Design review of a nanobody against a DUF2383 domain-containing protein

The target is a DUF2383 domain-containing protein from Methanosarcina, possibly one domain of a longer chain.

Target sequence: MTEDMDRIALEGQIKNIQTLIELDEEDIKGYTEDLATQNITEGPHYDETMEIIREKKIHLGELYKKLEILKDETLSSKERILRSLRVC

Starting nanobody, the first reference, with both chains numbered sequentially as shown: QVQLQESGGGLVQAGGSLRLSCAASGTPFLFRSMGWYRQAPGKQREWVAGINRSGRTIYADFVKGRFTISRDNAKNTVFLQMNSLKPEDTAVYYCNRDGYSPTDAPDPWGKGTQVTVSS

Here is the predicted structure of the unmutated complex.
């Protein structure tokens, strides 16, 4: 029963992380396309948009690290969950 | 500067509903991800729900289909429809930009809107 609960929790965490990755990727693509289609290459709007993209890319990198740990078949479900919580 | 104003909170009996609003002034929310958070007394602020630029949503596990996040980009407003409220939902609710993760939402935070669910 405890192992089944850990497996269910693991599957839920993987799904959540995959969704968060997709959300960040969609946003980064949208911001990048906005700059390109509006020919925005400098100024306050550009700087703010690039900062958002930078922050989302950092967050996306953290999500990929979490996902890698959660999918590591050499670890138990419980250990995968615990280690993924330590990713910054 | 961005100013965020949460509203729509109040006192409601368990099983009731509330609709929270988050309005931005100064800088538009146009094409920006947004999220809702909550903080109960003596607890850390926790993430509730997020919505990206295109309207795609994600929810914390404890929501279990009871809350719905939505946005109206023309009004620079994000909403949280809260149904089947429980006493444990009692908290101050906050919105913020880039709100997919409780650890990465930037300062400053708004004043929030109090939700109190009586048994």
């Amino acid at each position: 029963m405890t192992e089944d609960m850990d497996r269910i929790a693991l599957e839920g965490q993987i799904k959540n992380i995959q969704t968060l990755i997709e959300l960040d990727e969609e946003d980064i693509k949208g911001y990048t396309e906005d700059l390109a289609t509006q020919n925005i290459t400098e100024g306050p709007h550009y700087d703010e948009t690039m900062e958002i993209i930078r922050e989302k890319k950092i967050h996306l990198g953290e999500l990929y690290k979490k996902l890698e740990i959660l999918k590591d078949e050499t670890l138990s479900s419980k250990e995968r969950i615990l280690r993924s919580l330590r990713v910054c | 500067q961005v100013q965020l104003q949460e509203s729509g909170g109040g006192l409601v009996q368990a099983g009731g509903s509330l609709r929270l609003s988050c309005a931005a002034s100064g800088t538009p929310f146009l094409f920006r991800s947004m999220g809702w958070y909550r903080q109960a007394p003596g607890k850390q602020r926790e993430w509730v729900a997020g919505i990206n630029r295109s309207g795609r949503t994600i929810y914390a596990d404890f929501v279990k289909g009871r809350f719905t996040i939505s946005r109206d980009n023309a009004k620079n407003t994000v909403f949280l429809q809260m149904n089947s409220l429980k006493p444990e939902d009692t908290a101050v609710y906050y919105c913020n930009r880039d709100g997919y993760s409780p650890t990465d939402a930037p300062d400053p935070w708004g004043k929030g809107t109090q939700v109190t669910v009586s048994s």

Every structure and outcome below is a model's computed opinion of the interface; nothing here was measured at the bench.

The first mutant carries Arg53 to Ser, in CDR2. It yields a binder that, compared to the reference, is predicted to grip the target less firmly. In the reference, Arg53 forms a salt bridge with target Asp34, packs against Asp27, Gly30 and Tyr31, and hydrogen-bonds to the backbone of Gly30; its own backbone also bonds to Asp27. The model finds no reliable placement for Ser53. A likely reason is that serine is short and uncharged, so it cannot replace the salt bridge. The starting design remains the reference.

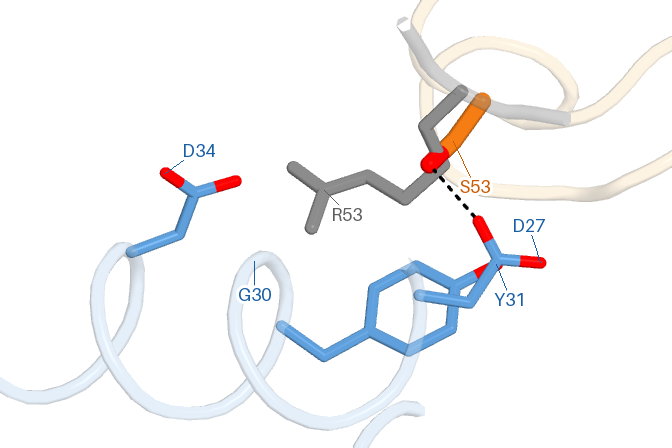
Arg53 to Ser, with the old side chain in gray, the new one in orange and target residues Asp27, Gly30, Tyr31 and Asp34 in blue. In every panel, a dashed line is a polar contact in that particular model; a bond that most other predictions lack is treated as absent in the text.

The next mutant changes Ser33 to Asp, in CDR1. The edit appears detrimental to binding, by the model's estimate. Ser33 hydrogen-bonds to target Lys56. An acid might have been expected to suit that lysine, but Asp33 gets no trustworthy pose, and the contacts do not explain the result. The reference is unchanged.

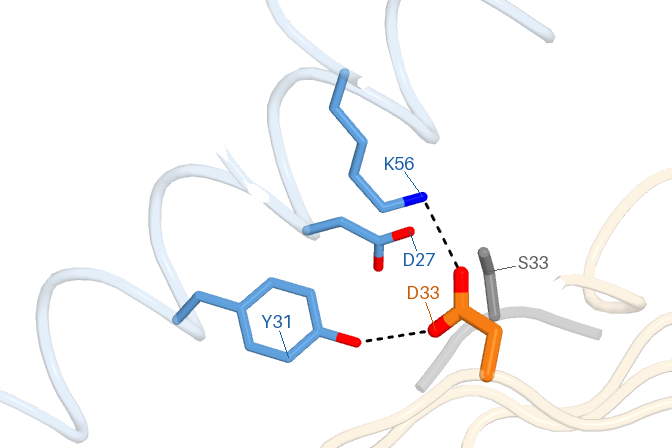
Ser33 to Asp, shown with target residues Asp27, Tyr31 and Lys56.

Now Ser101 to Ile, in CDR3. Introducing it into the binder decreases its predicted affinity for the target. Ser101 has no steady contact with the target in the reference, and Ile101 cannot be placed with confidence, so the contacts offer no explanation. The edit is dropped.

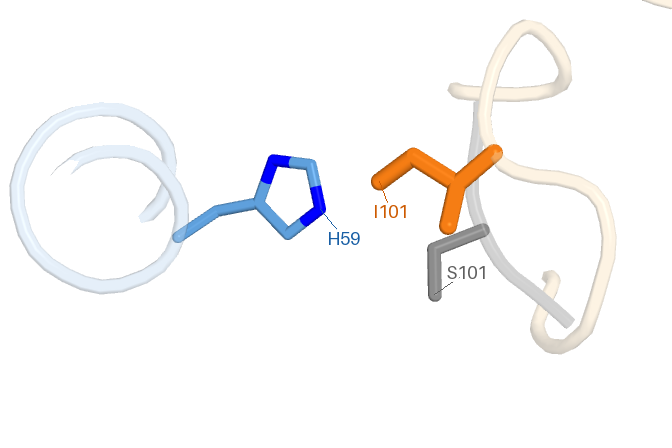
Ser101 to Ile, shown with target residue His59.

The next mutant combines Asn52 to Gly in CDR2 with Asp98 to Glu in CDR3. With both edits, the binder is predicted to hold the target more firmly. Asn52 had packed on target Leu23 and hydrogen-bonded to Glu26; Gly52 only grazes Leu23. Asp98 had a salt bridge with Lys56 but sat near the like-charged Glu55; Glu98 keeps the salt bridge, and the clash of charges is no longer seen, which may help. The binder also shifts: Pro28 now packs on His45, and Phe29 on Asp34 and Ile40, while Arg32 leaves Ile52 and Arg53 loses its contacts with Gly30. The edits are not separated, so neither earns sole credit. This mutant becomes the reference.

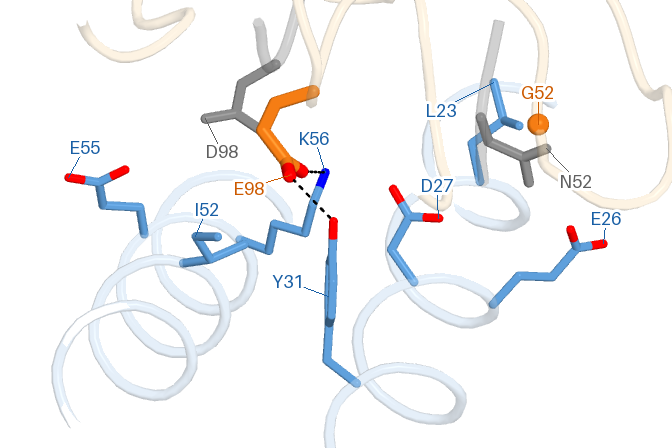
Asp98 to Glu and Asn52 to Gly, shown with target residues Leu23, Glu26, Asp27, Tyr31, Ile52, Glu55 and Lys56.

Arg32 to Lys in CDR1, with Ser54 to Val and Thr57 to Ala in CDR2, was evaluated for its effect on binding to the target, and the predicted call is strongly unfavorable. In the new reference, Arg32 forms a salt bridge with target Asp34, hydrogen-bonds to the backbone of Gly30 and packs on Asp27, Gly30 and Tyr31. Ser54 hydrogen-bonds to Glu26, and Thr57 lightly touches Thr19. None of the three replacements is placed reliably. Valine's side chain cannot form the hydrogen bond that serine made, which may contribute, but the edits cannot be told apart. The reference stands.

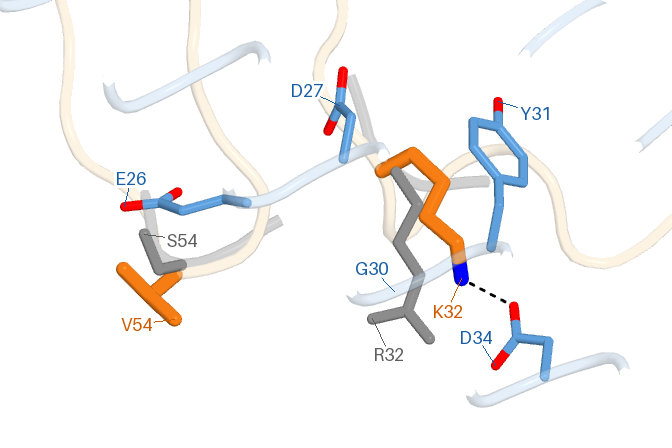
Arg32 to Lys and Ser54 to Val, shown with target residues Glu26, Asp27, Gly30, Tyr31 and Asp34.

The next mutant carries Pro28 to Gln in CDR1, Gly52 to Leu in CDR2 and Ser101 to Tyr in CDR3. Per the model, binding after these edits, relative to the reference, moves sharply downward. Pro28 had packed on target His45, Gly52 had only brushed Leu23, and Ser101 had no steady contact. The new side chains have no dependable pose. Leucine is far bulkier than glycine and may crowd the surface at 52, though the mutant does not isolate that edit. Nothing is carried forward.

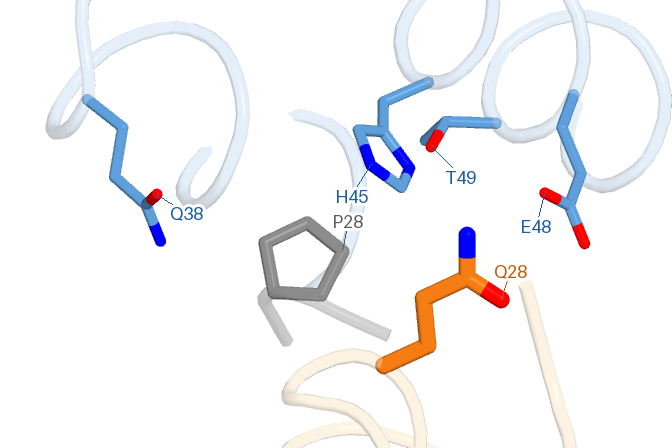
Pro28 to Gln, laid onto the earlier design's pose, with target residues Gln38, His45, Glu48 and Thr49.

Ile58 to Val, in CDR2, yields a binder that, compared to the reference, is predicted to grip the target more firmly. Both side chains pack on target Asn16, Thr19 and Leu20, so the slightly smaller valine still serves this largely greasy contact. The pose shifts around it: Phe29 trades Ile40 for His45, Leu30 packs on Glu48 and its backbone bonds to Tyr31, while Pro28 leaves His45 and Glu98 loses its salt bridge with Lys56. These mixed changes do not clearly explain the gain. Val58 enters the reference.

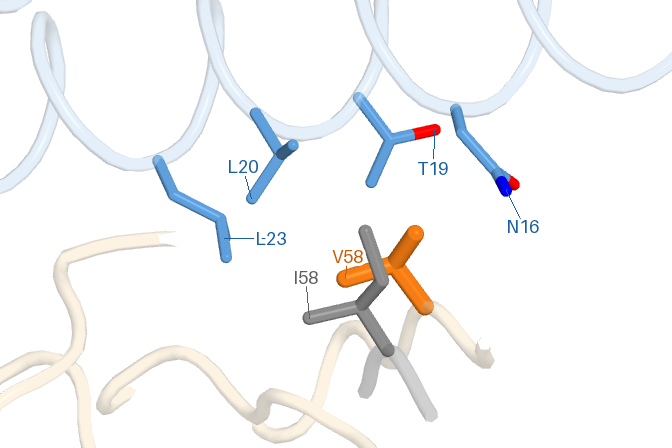
Ile58 to Val, shown with target residues Asn16, Thr19, Leu20 and Leu23.

Asp104 to Ser, in CDR3, appears detrimental to binding in the model's view. Asp104 sits near target Glu62, another negative charge, and Ser104 makes no steady contact. Removing that repulsion might have been expected to help. Instead the changes appear in CDR1, where Leu30 loses Tyr31 and Glu48, and Phe29 swaps His45 for Leu35, while Pro28 gains His45 and a backbone bond to Gln38. The contacts leave the outcome unexplained, and Asp104 stays.

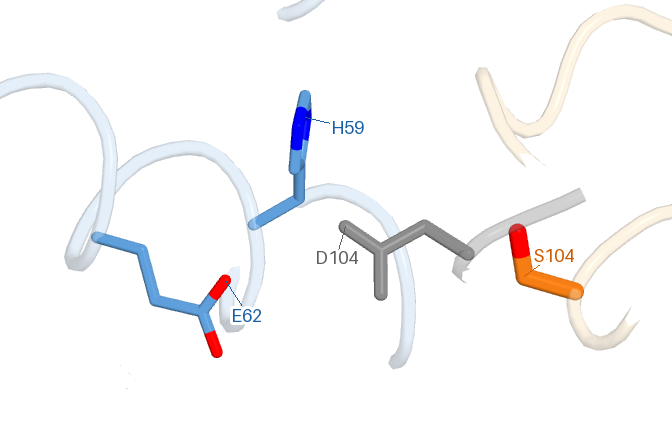
Asp104 to Ser, shown with target residues His59 and Glu62.

The next mutant joins Ser33 to Leu in CDR1, Thr57 to Asn in CDR2 and Asp104 to His in CDR3. Introducing the three into the binder greatly decreases its predicted affinity for the target. In this reference, Ser33 hydrogen-bonds to target Asp27 through both side chain and backbone, Thr57 lightly touches Thr19, and Asp104 lies near Glu62. No replacement has a reliable pose. Leucine's side chain cannot hydrogen-bond to Asp27, a plausible cost, but the three effects remain entangled. The reference is kept.

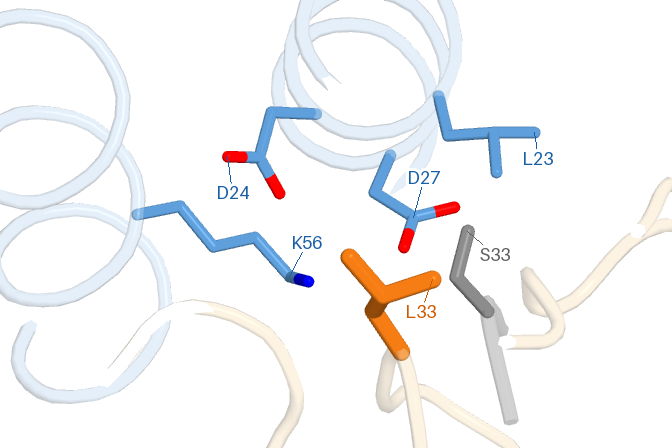
Ser33 to Leu, shown with target residues Leu23, Asp24, Asp27 and Lys56.

Next come Phe31 to Ile in CDR1 and two CDR3 edits, Asp104 to Ser and Asp107 to Asn. With them, the binder is predicted to hold the target more firmly. Ile31, like Phe31, only skims target Tyr31. Ser104 leaves the neighborhood of Glu62 without making a contact of its own, and residue 107 touches nothing steadily before or after. Phe29 also loses its packing on Thr49. Losing a negative charge near Glu62 could help, yet Asp104 to Ser alone was predicted to hurt, so the gain belongs to the combination. All three edits join the reference.

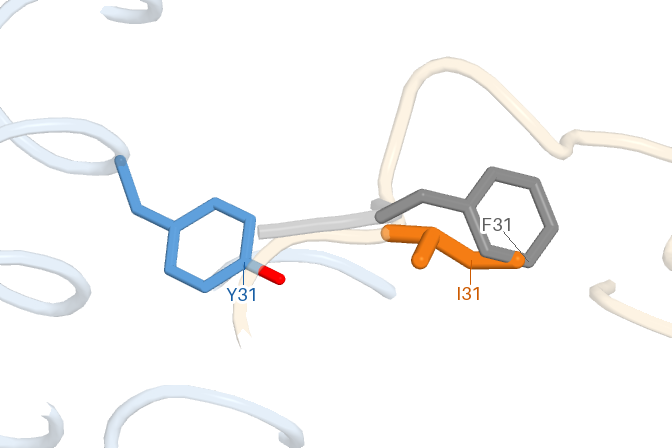
Phe31 to Ile, shown with target residue Tyr31.

Arg32 to Tyr in CDR1, paired with Thr103 to Ser in CDR3, was evaluated for its effect on binding to the target, and the predicted call is strongly unfavorable. Tyr32 still packs on target Asp27, Gly30 and Tyr31 and hydrogen-bonds to Asp34, but it gives up arginine's salt bridge with Asp34 and its bond to the backbone of Gly30. Ser103 gains a hydrogen bond to Glu62, while Leu30 loses Glu48. The missing positive charge beside Asp34 is a likely cost, though the pair is not separated. Neither edit is kept.

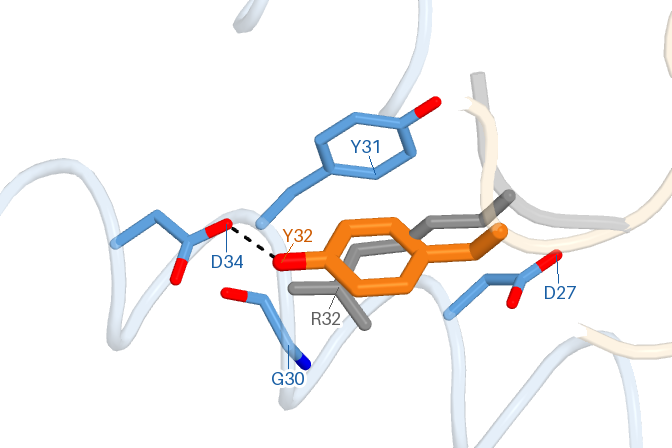
Arg32 to Tyr, shown with target residues Asp27, Gly30, Tyr31 and Asp34.

The next mutant has Phe29 to Val, in CDR1. Per the model, binding after this edit, relative to the reference, moves upward. Phe29 had packed on target His45; Val29 makes no steady contact. The binder settles differently, with Ser33 bonding to Lys56, framework Trp47 packing on Asn16 and the Arg53 backbone bonding to Asp27. Contacts from Gln1 and Leu30 to Glu48, and from Leu30 to Tyr31, disappear. The smaller side chain may permit this better-placed pose. Val29 is carried forward.

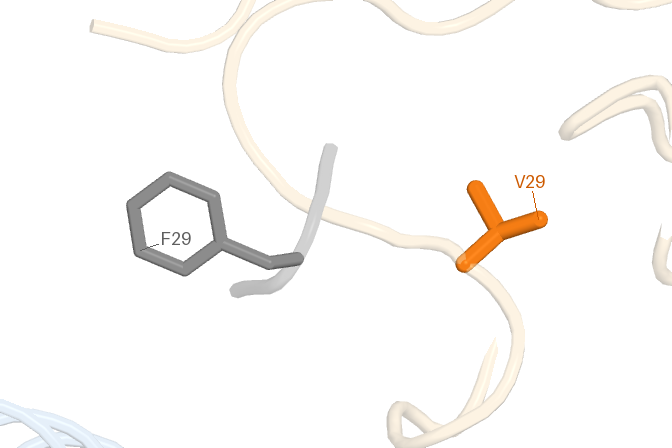
Phe29 to Val, with the old binder laid onto the new pose and no target residue close enough to be drawn.

Val58 to Ala, in CDR2, yields a binder that, compared to the reference, is predicted to grip the target less firmly. Val58 packs on target Thr19, which Ala58 barely reaches, and Glu98 also loses its packing on Leu20. Alanine is probably too small to fill this spot. Val58 stays.

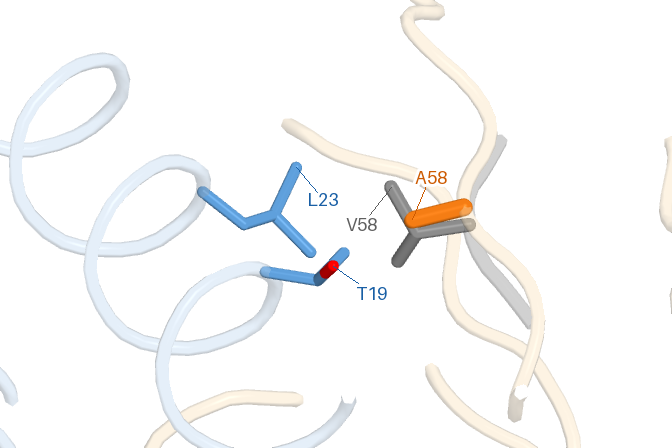
Val58 to Ala, shown with target residues Thr19 and Leu23.

Arg53 to Lys, in CDR2, appears detrimental to binding, the model suggests. Arg53 forms a salt bridge with target Asp34, packs on Gly30 and Tyr31, and bonds to Asp27 through its backbone. Lys53 has no steady contact. The pose shifts, costing Ser33 its bond to Lys56, Trp47 its packing on Asn16 and Arg56 its salt bridge with Glu26, while residues 27 to 29 gain contacts with His45 and Glu48. Positive charge alone seems insufficient at 53. The reference keeps Arg53.

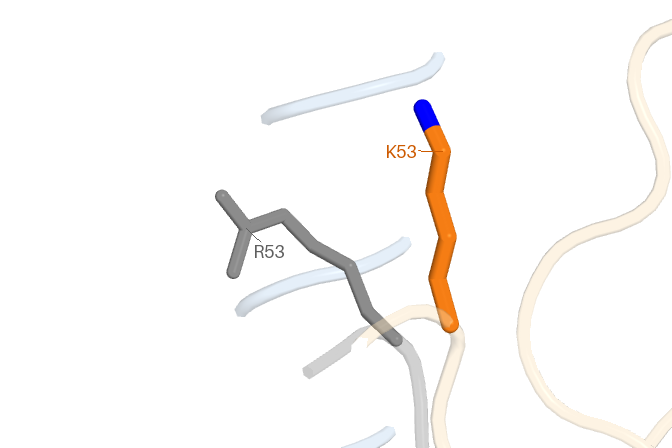
Arg53 to Lys, with the old binder laid onto the new pose and no target residue close enough to be drawn.

Now Gly52 to Ala, in CDR2. Introducing it into the binder decreases its predicted affinity for the target. Both residues touch the target only lightly, near Leu23 and Asp27. Around Ala52, Ser54 gains a bond to Glu26, Asp61 a salt bridge with Lys15 and Arg53 packing on Asp27, but Ser33 loses Lys56, the Arg53 backbone loses Asp27 and Arg56 loses its salt bridge with Glu22. Even one added methyl group may disturb this close-fitting spot. Gly52 remains.

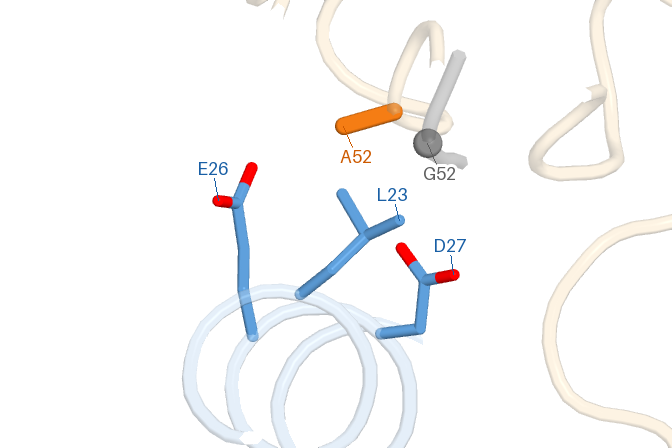
Gly52 to Ala, shown with target residues Leu23, Glu26 and Asp27.

The next mutant has Ser33 to Arg, in CDR1. With it, the binder is predicted to hold the target much less firmly. Ser33 hydrogen-bonds to target Asp27 and Lys56. Arg33 gains salt bridges with Asp24 and Asp27 and packs on Leu23, but its positive charge sits near Lys56. Trp47 loses Asn16 and Leu20, and the Arg53 backbone loses Asp27. The large, charged side chain probably disturbs more than its new salt bridges repay. Ser33 is retained.

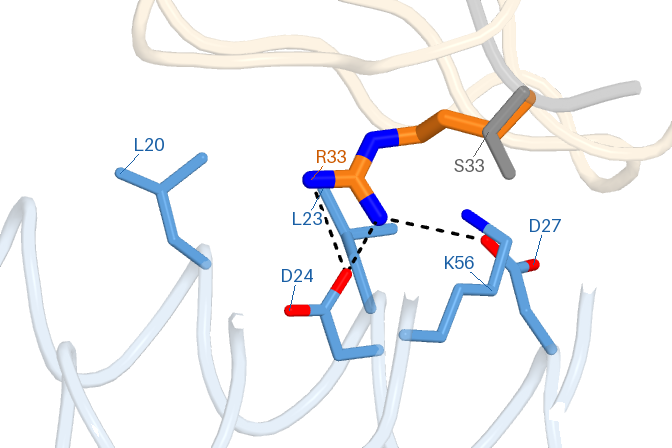
Ser33 to Arg, shown with target residues Leu20, Leu23, Asp24, Asp27 and Lys56.

Arg32 to Glu together with Ser33 to Arg, both in CDR1, was evaluated for its effect on binding to the target, and the predicted call is strongly unfavorable. Arg32 packs on target Ile52 in this reference; Glu32 barely meets Tyr31 and Lys56. Arg33 repeats its salt bridges with Asp24 and Asp27 and its crowding of Lys56, while Glu98 loses its packing on Leu20 and Leu23. Since Arg33 alone was already predicted to be strongly harmful, the share due to Glu32 is unclear. The reference is unchanged.

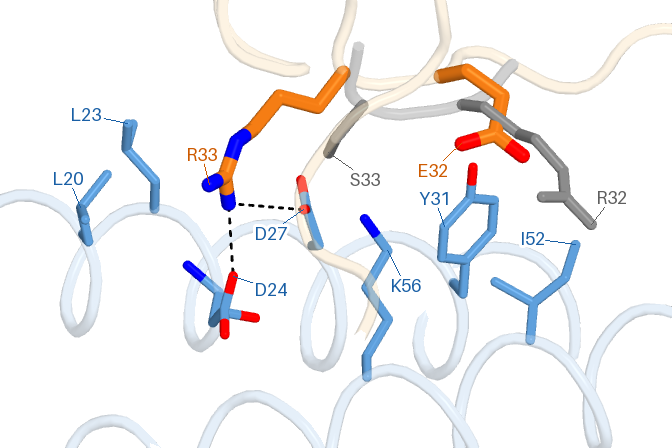
Ser33 to Arg and Arg32 to Glu, shown with target residues Leu20, Leu23, Asp24, Asp27, Tyr31, Ile52 and Lys56.

The reference now standing is the best design overall, predicted to bind far better than the start. It combines Phe29 to Val, Phe31 to Ile, Asn52 to Gly, Ile58 to Val, Asp98 to Glu, Asp104 to Ser and Asp107 to Asn.

Final binder sequence: QVQLQESGGGLVQAGGSLRLSCAASGTPVLIRSMGWYRQAPGKQREWVAGIGRSGRTVYADFVKGRFTISRDNAKNTVFLQMNSLKPEDTAVYYCNREGYSPTSAPNPWGKGTQVTVSS

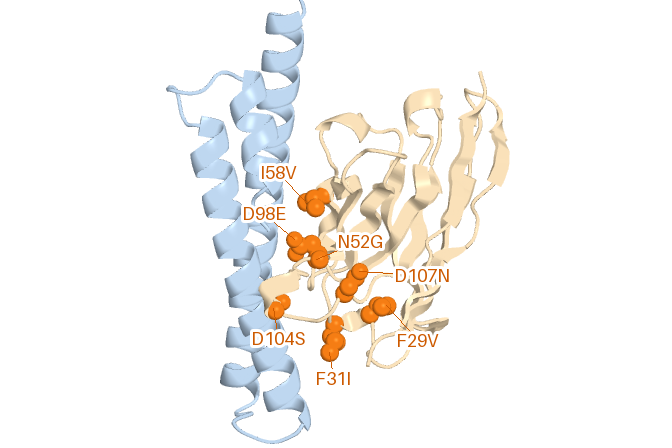
The whole final complex, with the target in pale blue, the binder in pale orange and the side chains that differ from the start as orange spheres.

The predictions favor a binder that answers this target's acidic helical surface with well-placed arginines. Arg53 is the clearest case, pairing with Asp34: both serine and lysine are predicted to be worse there. Arg56, never varied, bridges Glu22 and Glu26 and looks worth keeping. Arg32 is probably worth keeping too, though its replacements were only tried alongside other edits.

Position 33 favors a small, neutral, polar serine between Asp27 and Lys56; aspartate and arginine are each predicted to hurt, and leucine fared badly in company. Position 52 favors glycine over alanine, and leucine there belonged to a failing combination. Position 58 wants a mid-sized greasy side chain against Thr19: valine is preferred to both isoleucine and alanine. At 29, valine is favored over phenylalanine even without a contact of its own.

In CDR3, Glu98 suits Lys56, although its benefit was never separated from that of Gly52. Ser101 is best left alone, since isoleucine is predicted to weaken binding; in the final model it bonds to Glu62, as does Thr103. Serine at 104 is favored only in combination. Above all, the predictions advise against bulk at 52, against charge at 33, and against assuming that an added salt bridge will pay for a disturbed pose.